# Designing a nanobody against GSK3B-interacting protein

The target was GSK3B-interacting protein from Cecidomyiini, or possibly one domain of it. Its site was mostly helical: a hydrophobic face bordered by polar residues and a loop.

Target sequence: MSAIQNPNNGCDAINWPDEANAVINDIKSHVRQLFISTILPPTDLDIYLNCETLESKKCTIRLSNDGFQIVSNSFDKIEDLNGYPYETPYALLNELSPAYINSFGNELTNALFNLQRNEE

Starting nanobody: QVQLVESGGGLVQPGGSLRLSCAASGFTLSKFDASWVRQAPGEGFEWVSSIDTSGRAFDGDSAKGRFTTSRDDAKNTLYLQMSNLQPEDTGVYYCATLYFDGGRIVIHSWGQGTQVTVSS

A model of the two together, with the target as the first chain:
């Protein structure tokens, strides 16, 4: 999933729980926990996810049309962190998780190695 | 026709600097994340640095504090500014464009590389 820009026709409002579940399925293997907050309710504009990185860092993430924004350094809270939204969950993980950064480099080099092996 | 062409490599003394360029043609660079990787003779690929579509760079261990990745999307060009080069930085430097599909890296395009040699 990437940055969400929806030229809304009025009948196709974003289902934020569905979007959140898609994100969870995409990146759950890269974190210790990722789940929809049951304390911070979704609205027509956003939904909140609780994330614990592989380093055991906890945060609350707001998912909206602005992308992914860290809104606190703990579960189920909104604080004034004045954070910049990330366009993708991968960009957010690159900021938060050294373990994810290390695996990114390995995956990239493996992908290039495989392309080199399969040259036609 | 989609193409990435690296340039700016050459022979440099230890402690020296080089600026590599990667010119994209046949596609719009701003739509993709981009990476620099390098390969010494007889070695595997090593991730150097990446930059996302919003201009945030993330560096591998070898690049931290010494190399700066940037993009000029108006010129459809990616740059790697290298400083304090050492003999272990010798190798062929490649740029690649990529995106994510289901949490996995997909290589969109990569170049033929430019040789960097650090020797006294």
């Amino acid at each position: 999933m990437s940055a969400i820009q929806n030229p809304n026709n009025g009948c196709d409002a974003i289902n934020w729980p569905d979007e959140a579940n898609a994100v969870i399925n995409d990146i759950k293997s890269h974190v210790r926990q990722l789940f929809i907050s049951t304390i911070l309710p979704p609205t027509d504009l956003d939904i909140y996810l609780n994330c614990e990185t592989l380093e055991s860092k906890k945060c609350t993430i707001r998912l909206s049309n602005d992308g992914f924004q860290i809104v606190s350094n703990s579960f189920d809270k909104i604080e004034d962190l004045n954070g910049y939204p990330y366009e993708t969950p991968y960009a957010l993980l690159n900021e938060l998780s050294p373990a994810y950064i290390n695996s990114f480099g390995n995956e990239l080099t493996n992908a290039l190695f495989n392309l080199q092996r399969n040259e036609e | 026709q989609v193409q990435l062409v690296e340039s700016g490599g050459g022979l440099v003394q230890p402690g020296g600097s080089l600026r590599l360029s990667c010119a994209a043609s046949g596609f719009t660079l701003s739509k993709f994340d981009a990476s620099w990787v390098r390969q010494a003779p007889g070695e595997g690929f090593e991730w150097v640095s990446s930059i996302d579509t919003s201009g945030r760079a993330f560096d591998g261990d070898s690049a931290k504090g010494r190399f700066t990745t940037s993009r000029d999307d108006a010129k459809n060009t990616l740059y790697l500014q290298m400083s304090n080069l050492q003999p272990e930085d010798t190798g062929v430097y490649y740029c690649a464009t990529l995106y994510f599909d289901g949490g996995r890296i997909v290589i969109h395009s990569w170049g033929q590389g430019t040789q960097v040699t650090v020797s006294s």

All structures and outcomes here were computed, not measured. Residues are numbered sequentially along each chain, not by an antibody scheme, and substitutions always belong to the nanobody.

Initially, nanobody framework residues V37, F45, W47 and W110 lay along the target helix from I101 to Q116. CDR3 shared that helix, while CDR2 reached toward target Y84, Y86 and N94. Each design was built on the current lead, the best design so far.

1. The first design combined S30R in CDR1 with G102R in CDR3. S30 had no steady contact, and G102 grazed target D26. With these substitutions, interaction with the target was predicted to be favoured, and the design became the current lead. Contacts were unchanged. Arginine near acidic D26 may have added electrostatic attraction, but neither substitution was tested alone.

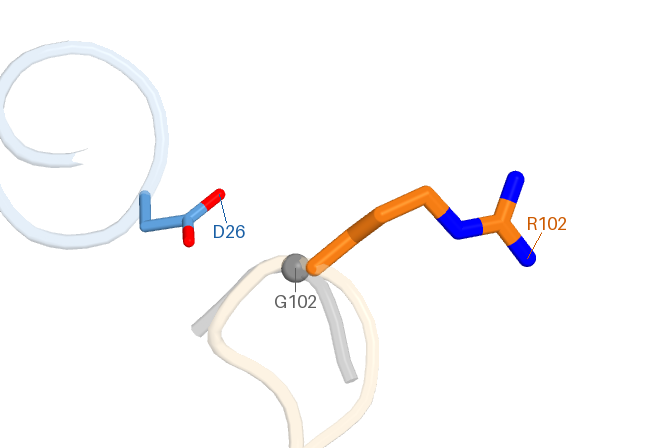
G102R beside target D26, with the old residue in gray, the new in orange and the target in blue. Dashes in these pictures mark polar contacts in a single prediction; only those that persist from model to model count as bonds in the text.

2. D59E altered a CDR2 residue that brushed target I101, and R102I replaced the arginine near target D26. Predicted binding dropped sharply. Both light contacts persisted, so they did not explain the result, though losing a positive charge near D26 may have contributed.

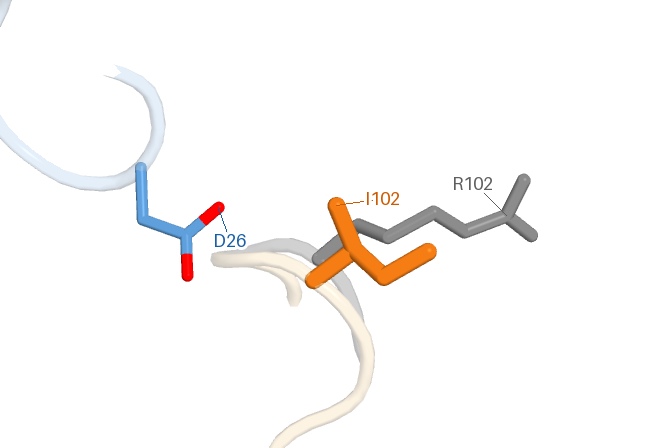
R102I beside target D26.

3. R56L and F58L changed CDR2, where R56 rested against target Y86 and F58 against target N94 and F104. The modelled complex was much less stable. L56 shifted to target A91, L58 added target Y100 and I101, and nanobody G103 gained a backbone hydrogen bond to target N25. These additions apparently could not replace the reach of arginine or the flat ring of phenylalanine.

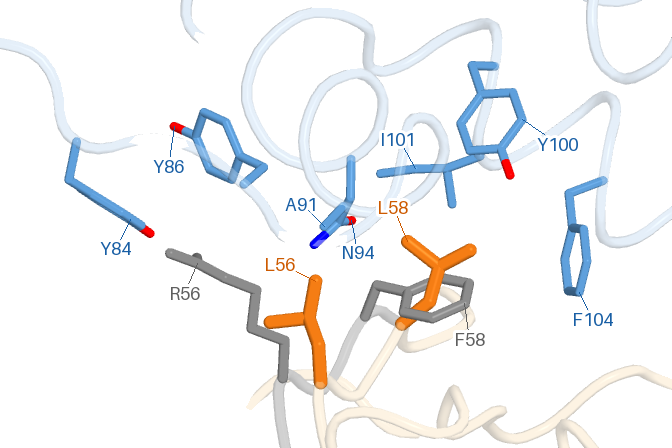
R56L and F58L with target Y86, A91, N94 and F104.

4. D52L and T53R replaced CDR2 neighbours: D52 lightly touched target A91, and T53 hydrogen-bonded to target E87. Interaction was predicted to be strongly disfavoured. The nanobody could not be placed reliably, leaving its new contacts unknown. Although arginine complements glutamate in charge, it may have been too long to reproduce threonine's bond.

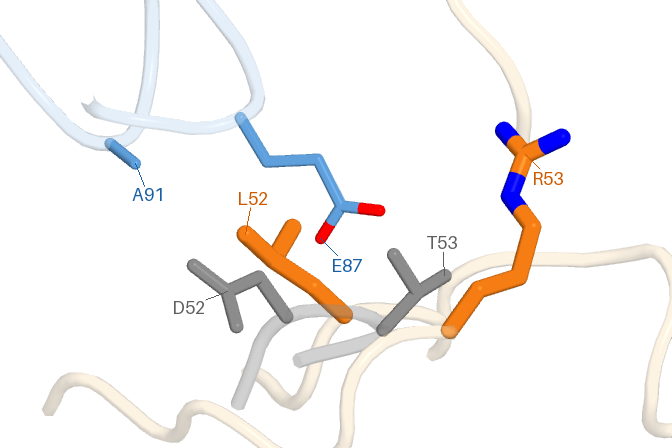
D52L and T53R with target E87 and A91.

5. D52L, at the edge of target A91, was paired with F100W in CDR3, where F100 lay against target Y90 and F104. Modelled binding fell steeply, and no dependable structure emerged. Tryptophan may have been too large for the space between those rings, or the loss of D52 may have mattered.

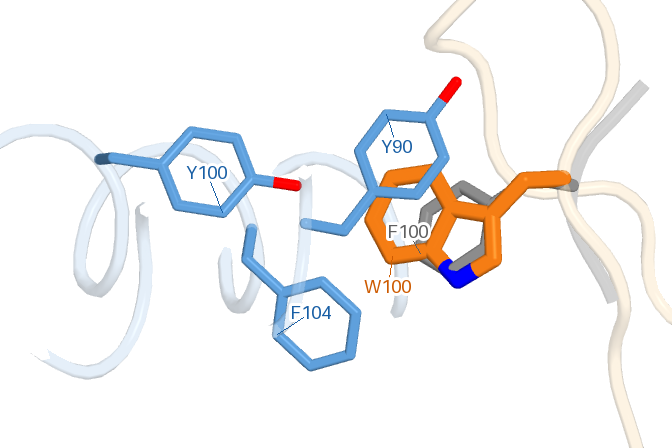
F100W with target Y90, Y100 and F104.

6. G103M and I107H changed CDR3. The G103 backbone hydrogen-bonded to target Y90, while I107 sat against target A111, L112 and L115. The complex was predicted to be far less stable, and its arrangement was uncertain. Polar histidine probably suited that hydrophobic patch poorly, and methionine may have restricted the loop.

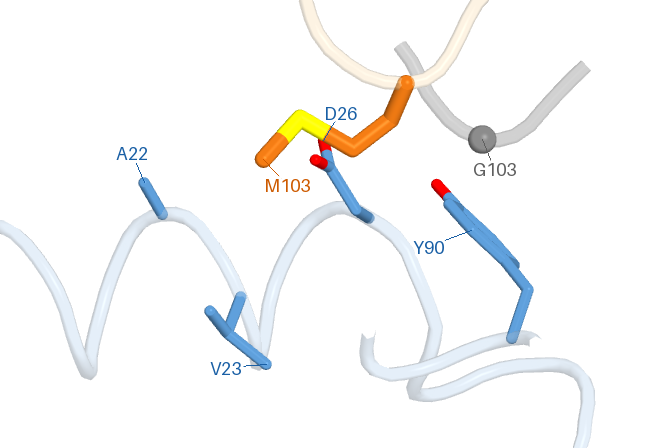
G103M laid onto the earlier pose, with target A22, V23, D26 and Y90.

7. R56I replaced the arginine against target Y86. I105F changed a CDR3 residue that contacted target F104, E107 and L108 and formed a backbone hydrogen bond to E107. The model strongly disfavoured this interaction and gave no trustworthy placement. Isoleucine may have fallen short of Y86, or phenylalanine may have crowded the helix.

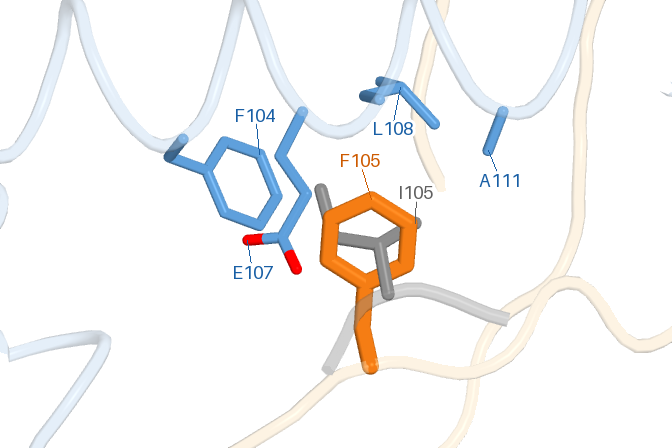
I105F with target F104, E107, L108 and A111.

8. F58L and G103E replaced the ring against target N94 and F104 and the glycine bonded to target Y90. Computed binding dropped greatly, with no reliable contacts to inspect. Glutamate may have strained the loop or been repelled by target D26, compounding the loss of the ring.

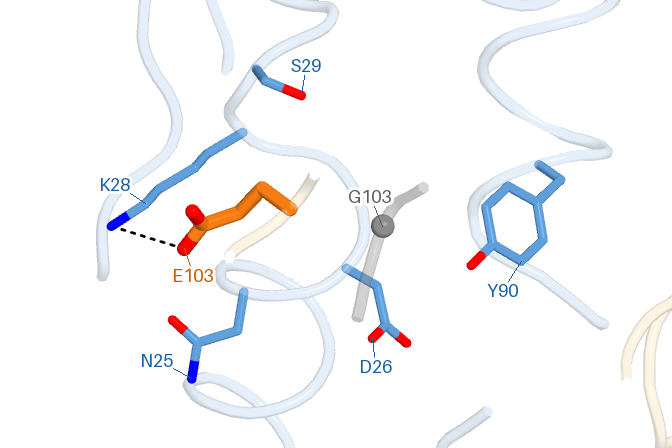
G103E with target N25, D26, K28, S29 and Y90.

9. L98R and I105L changed CDR3, where L98 skimmed target F104 and L108, and I105 pressed against both and target E107. The predicted complex was much less stable and had no settled geometry. A charge beside this hydrophobic face was a likely cost, although leucine's different shape could also have contributed.

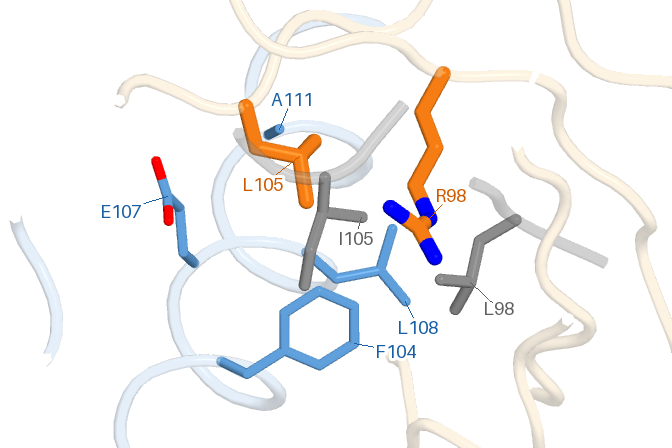
L98R and I105L with target F104, E107, L108 and A111.

10. S50F and D59W introduced aromatic rings into CDR2, where S50 lay against target F104 and D59 grazed target I101. Interaction was heavily disfavoured in the prediction, and the nanobody's position was unresolved. Since serine already reached F104, there was probably little room for a ring.

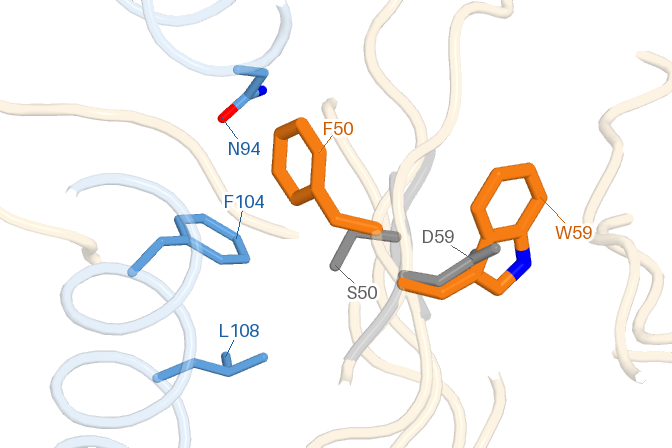
S50F and D59W laid onto the earlier pose, with target N94, F104 and L108.

11. S35D changed a CDR1 serine that brushed target F104 and L108, and I107F changed the isoleucine on target A111, L112 and L115. Predicted binding fell sharply, without a credible pose. Burying aspartate costs it its surrounding water, which may explain the loss, as might phenylalanine's extra bulk.

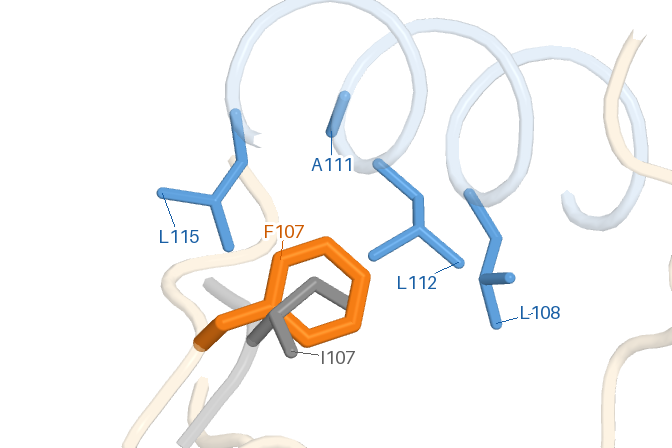
I107F with target L108, A111, L112 and L115.

12. D33E lengthened a CDR1 residue with no steady contact, and F58Y added a hydroxyl to the ring on target N94 and F104. The modelled complex was more stable, making this the current lead. E33 just reached target F104, Y58 kept only its packing against N94, and nanobody W110 gained target L115. Glutamate's reach may have helped, but its effect was not isolated.

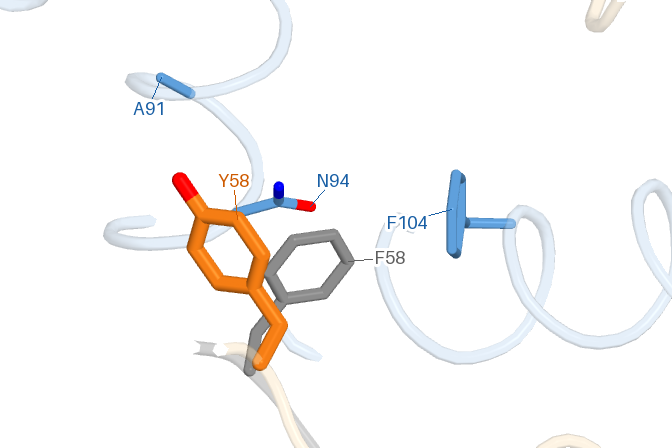
F58Y with target A91, N94 and F104.

13. A96I and R102Y changed CDR3 residues in marginal contact with target L112 and D26, respectively. Interaction was predicted to be disfavoured. I96 now packed against L112 and nanobody L98 against target L108, but nanobody W110 lost target L115. Y102 still grazed D26. The added bulk may have displaced W110, or the lost charge may have mattered.

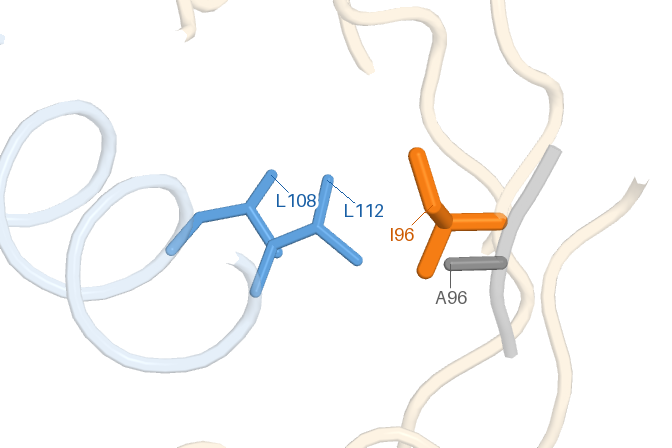
A96I with target L108 and L112.

14. Y58N and F100L replaced two rings, the first against target N94 and the second against target Y90 and F104. Binding dropped steeply in the model. N58 retained N94, but L100 kept only Y90, and nanobody T53 lost its hydrogen bond to target E87. The smaller side chains probably left this region underfilled.

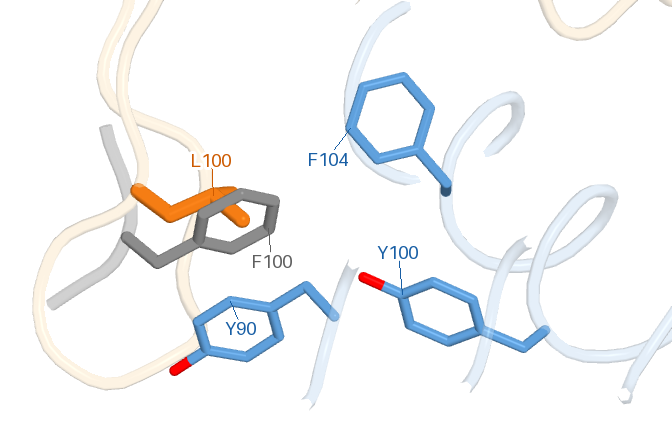
F100L with target Y90, Y100 and F104.

15. Y58F removed the hydroxyl from the ring on target N94, and D101Y changed a CDR3 residue without steady contacts. The predicted complex was more stable, and this design became the current lead. F58 regained target F104, and nanobody E33 now packed against it too. Y101 made no lasting contact. Closer packing around F104 may have helped, as might removing a negative charge.

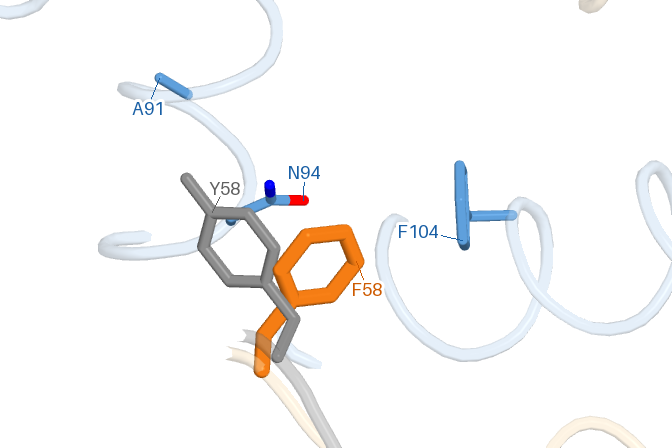
Y58F with target A91, N94 and F104.

16. D52L and I105L were combined, where D52 skimmed target A91 and I105 contacted target F104, E107 and L108. Interaction was computed to be strongly disfavoured. L52 packed against A91 and L105 preserved the old contacts, including the backbone bond, but nanobody E33 and L98 both lost their packing on F104. The leucines may have disturbed their neighbours' fit.

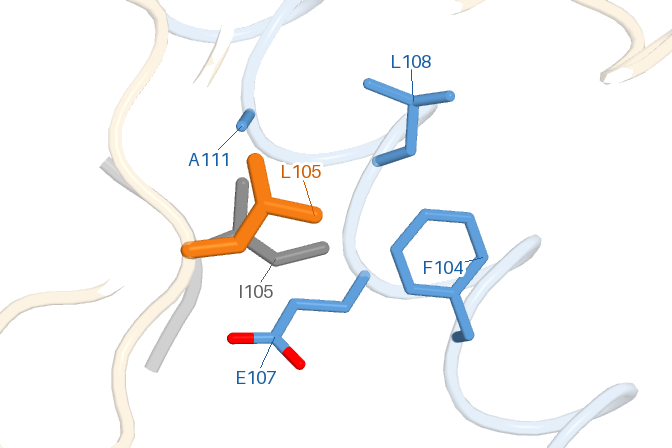
I105L with target F104, E107, L108 and A111.

17. S54P replaced a CDR2 serine hydrogen-bonded to target E87, and R104T replaced a CDR3 arginine that brushed target E107. Predicted binding fell greatly. P54 lost the bond and only grazed target Y84, while T104 stayed near E107. Nanobody R56 gained a salt bridge to target E95, but nanobody G103 lost a backbone bond to target H30. The lost bonds and charge probably outweighed that gain.

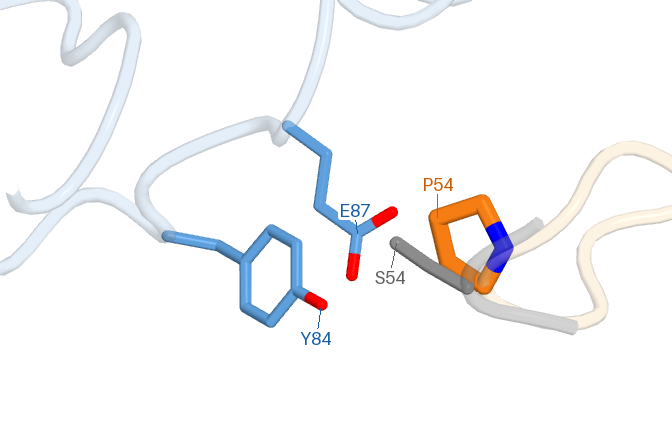
S54P with target Y84 and E87.

18. F58V and G103V replaced the ring on target N94 and F104 and the glycine whose backbone bonded to target H30 and Y90. The modelled complex was far less stable and could not be positioned with confidence. Valine may have been too small at the first position and too restrictive at the second.

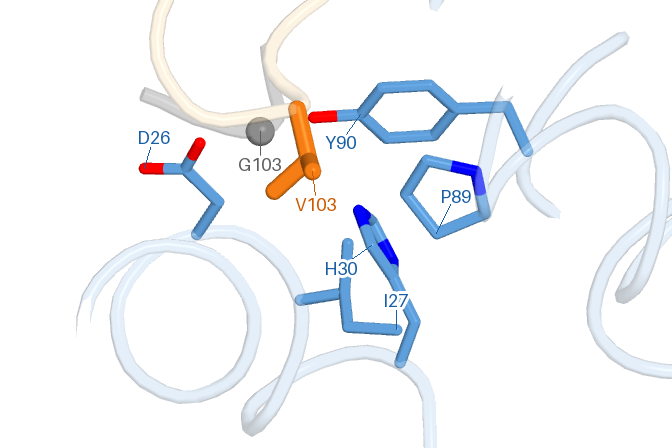
G103V laid onto the earlier pose, with target D26, H30 and Y90.

Design 15 was the best overall, with predicted binding far better than that of the starting nanobody. It carried S30R, D33E, D101Y and G102R.

Final nanobody: QVQLVESGGGLVQPGGSLRLSCAASGFTLRKFEASWVRQAPGEGFEWVSSIDTSGRAFDGDSAKGRFTTSRDDAKNTLYLQMSNLQPEDTGVYYCATLYFYRGRIVIHSWGQGTQVTVSS

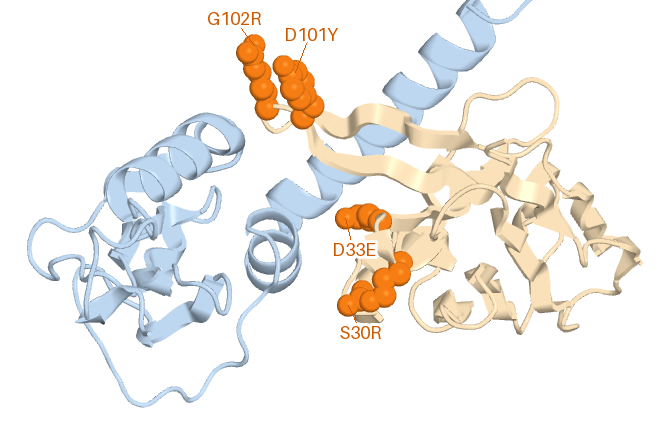
The final complex, with the target in pale blue, the nanobody in pale orange and side chains differing from the start as orange spheres.

The predictions favoured a binder that covered the target's F104, L108, L112 and L115 with hydrophobic side chains. Nanobody V37, F45, W47 and W110 supplied these from the framework, and L98, F100, I105 and I107 from CDR3. The preferred nanobodies kept an aromatic ring at 58, phenylalanine at 100, isoleucines at 105 and 107, and small residues at 35, 50 and 96.

Around that core, the predictions favoured retaining nanobody D52, T53 and S54, the last two bonding to target E87, along with R56 against the target's loop tyrosines and G103 for backbone bonds to target H30 and Y90. Gains accompanied changes at the margins, including nanobody E33 beside target F104 and R102 near target D26. Designs that added charge or polarity at nanobody positions 35, 98 or 107, substantially enlarged packed residues or replaced G103 were disfavoured. Because substitutions came in pairs, each single-position preference remains an inference.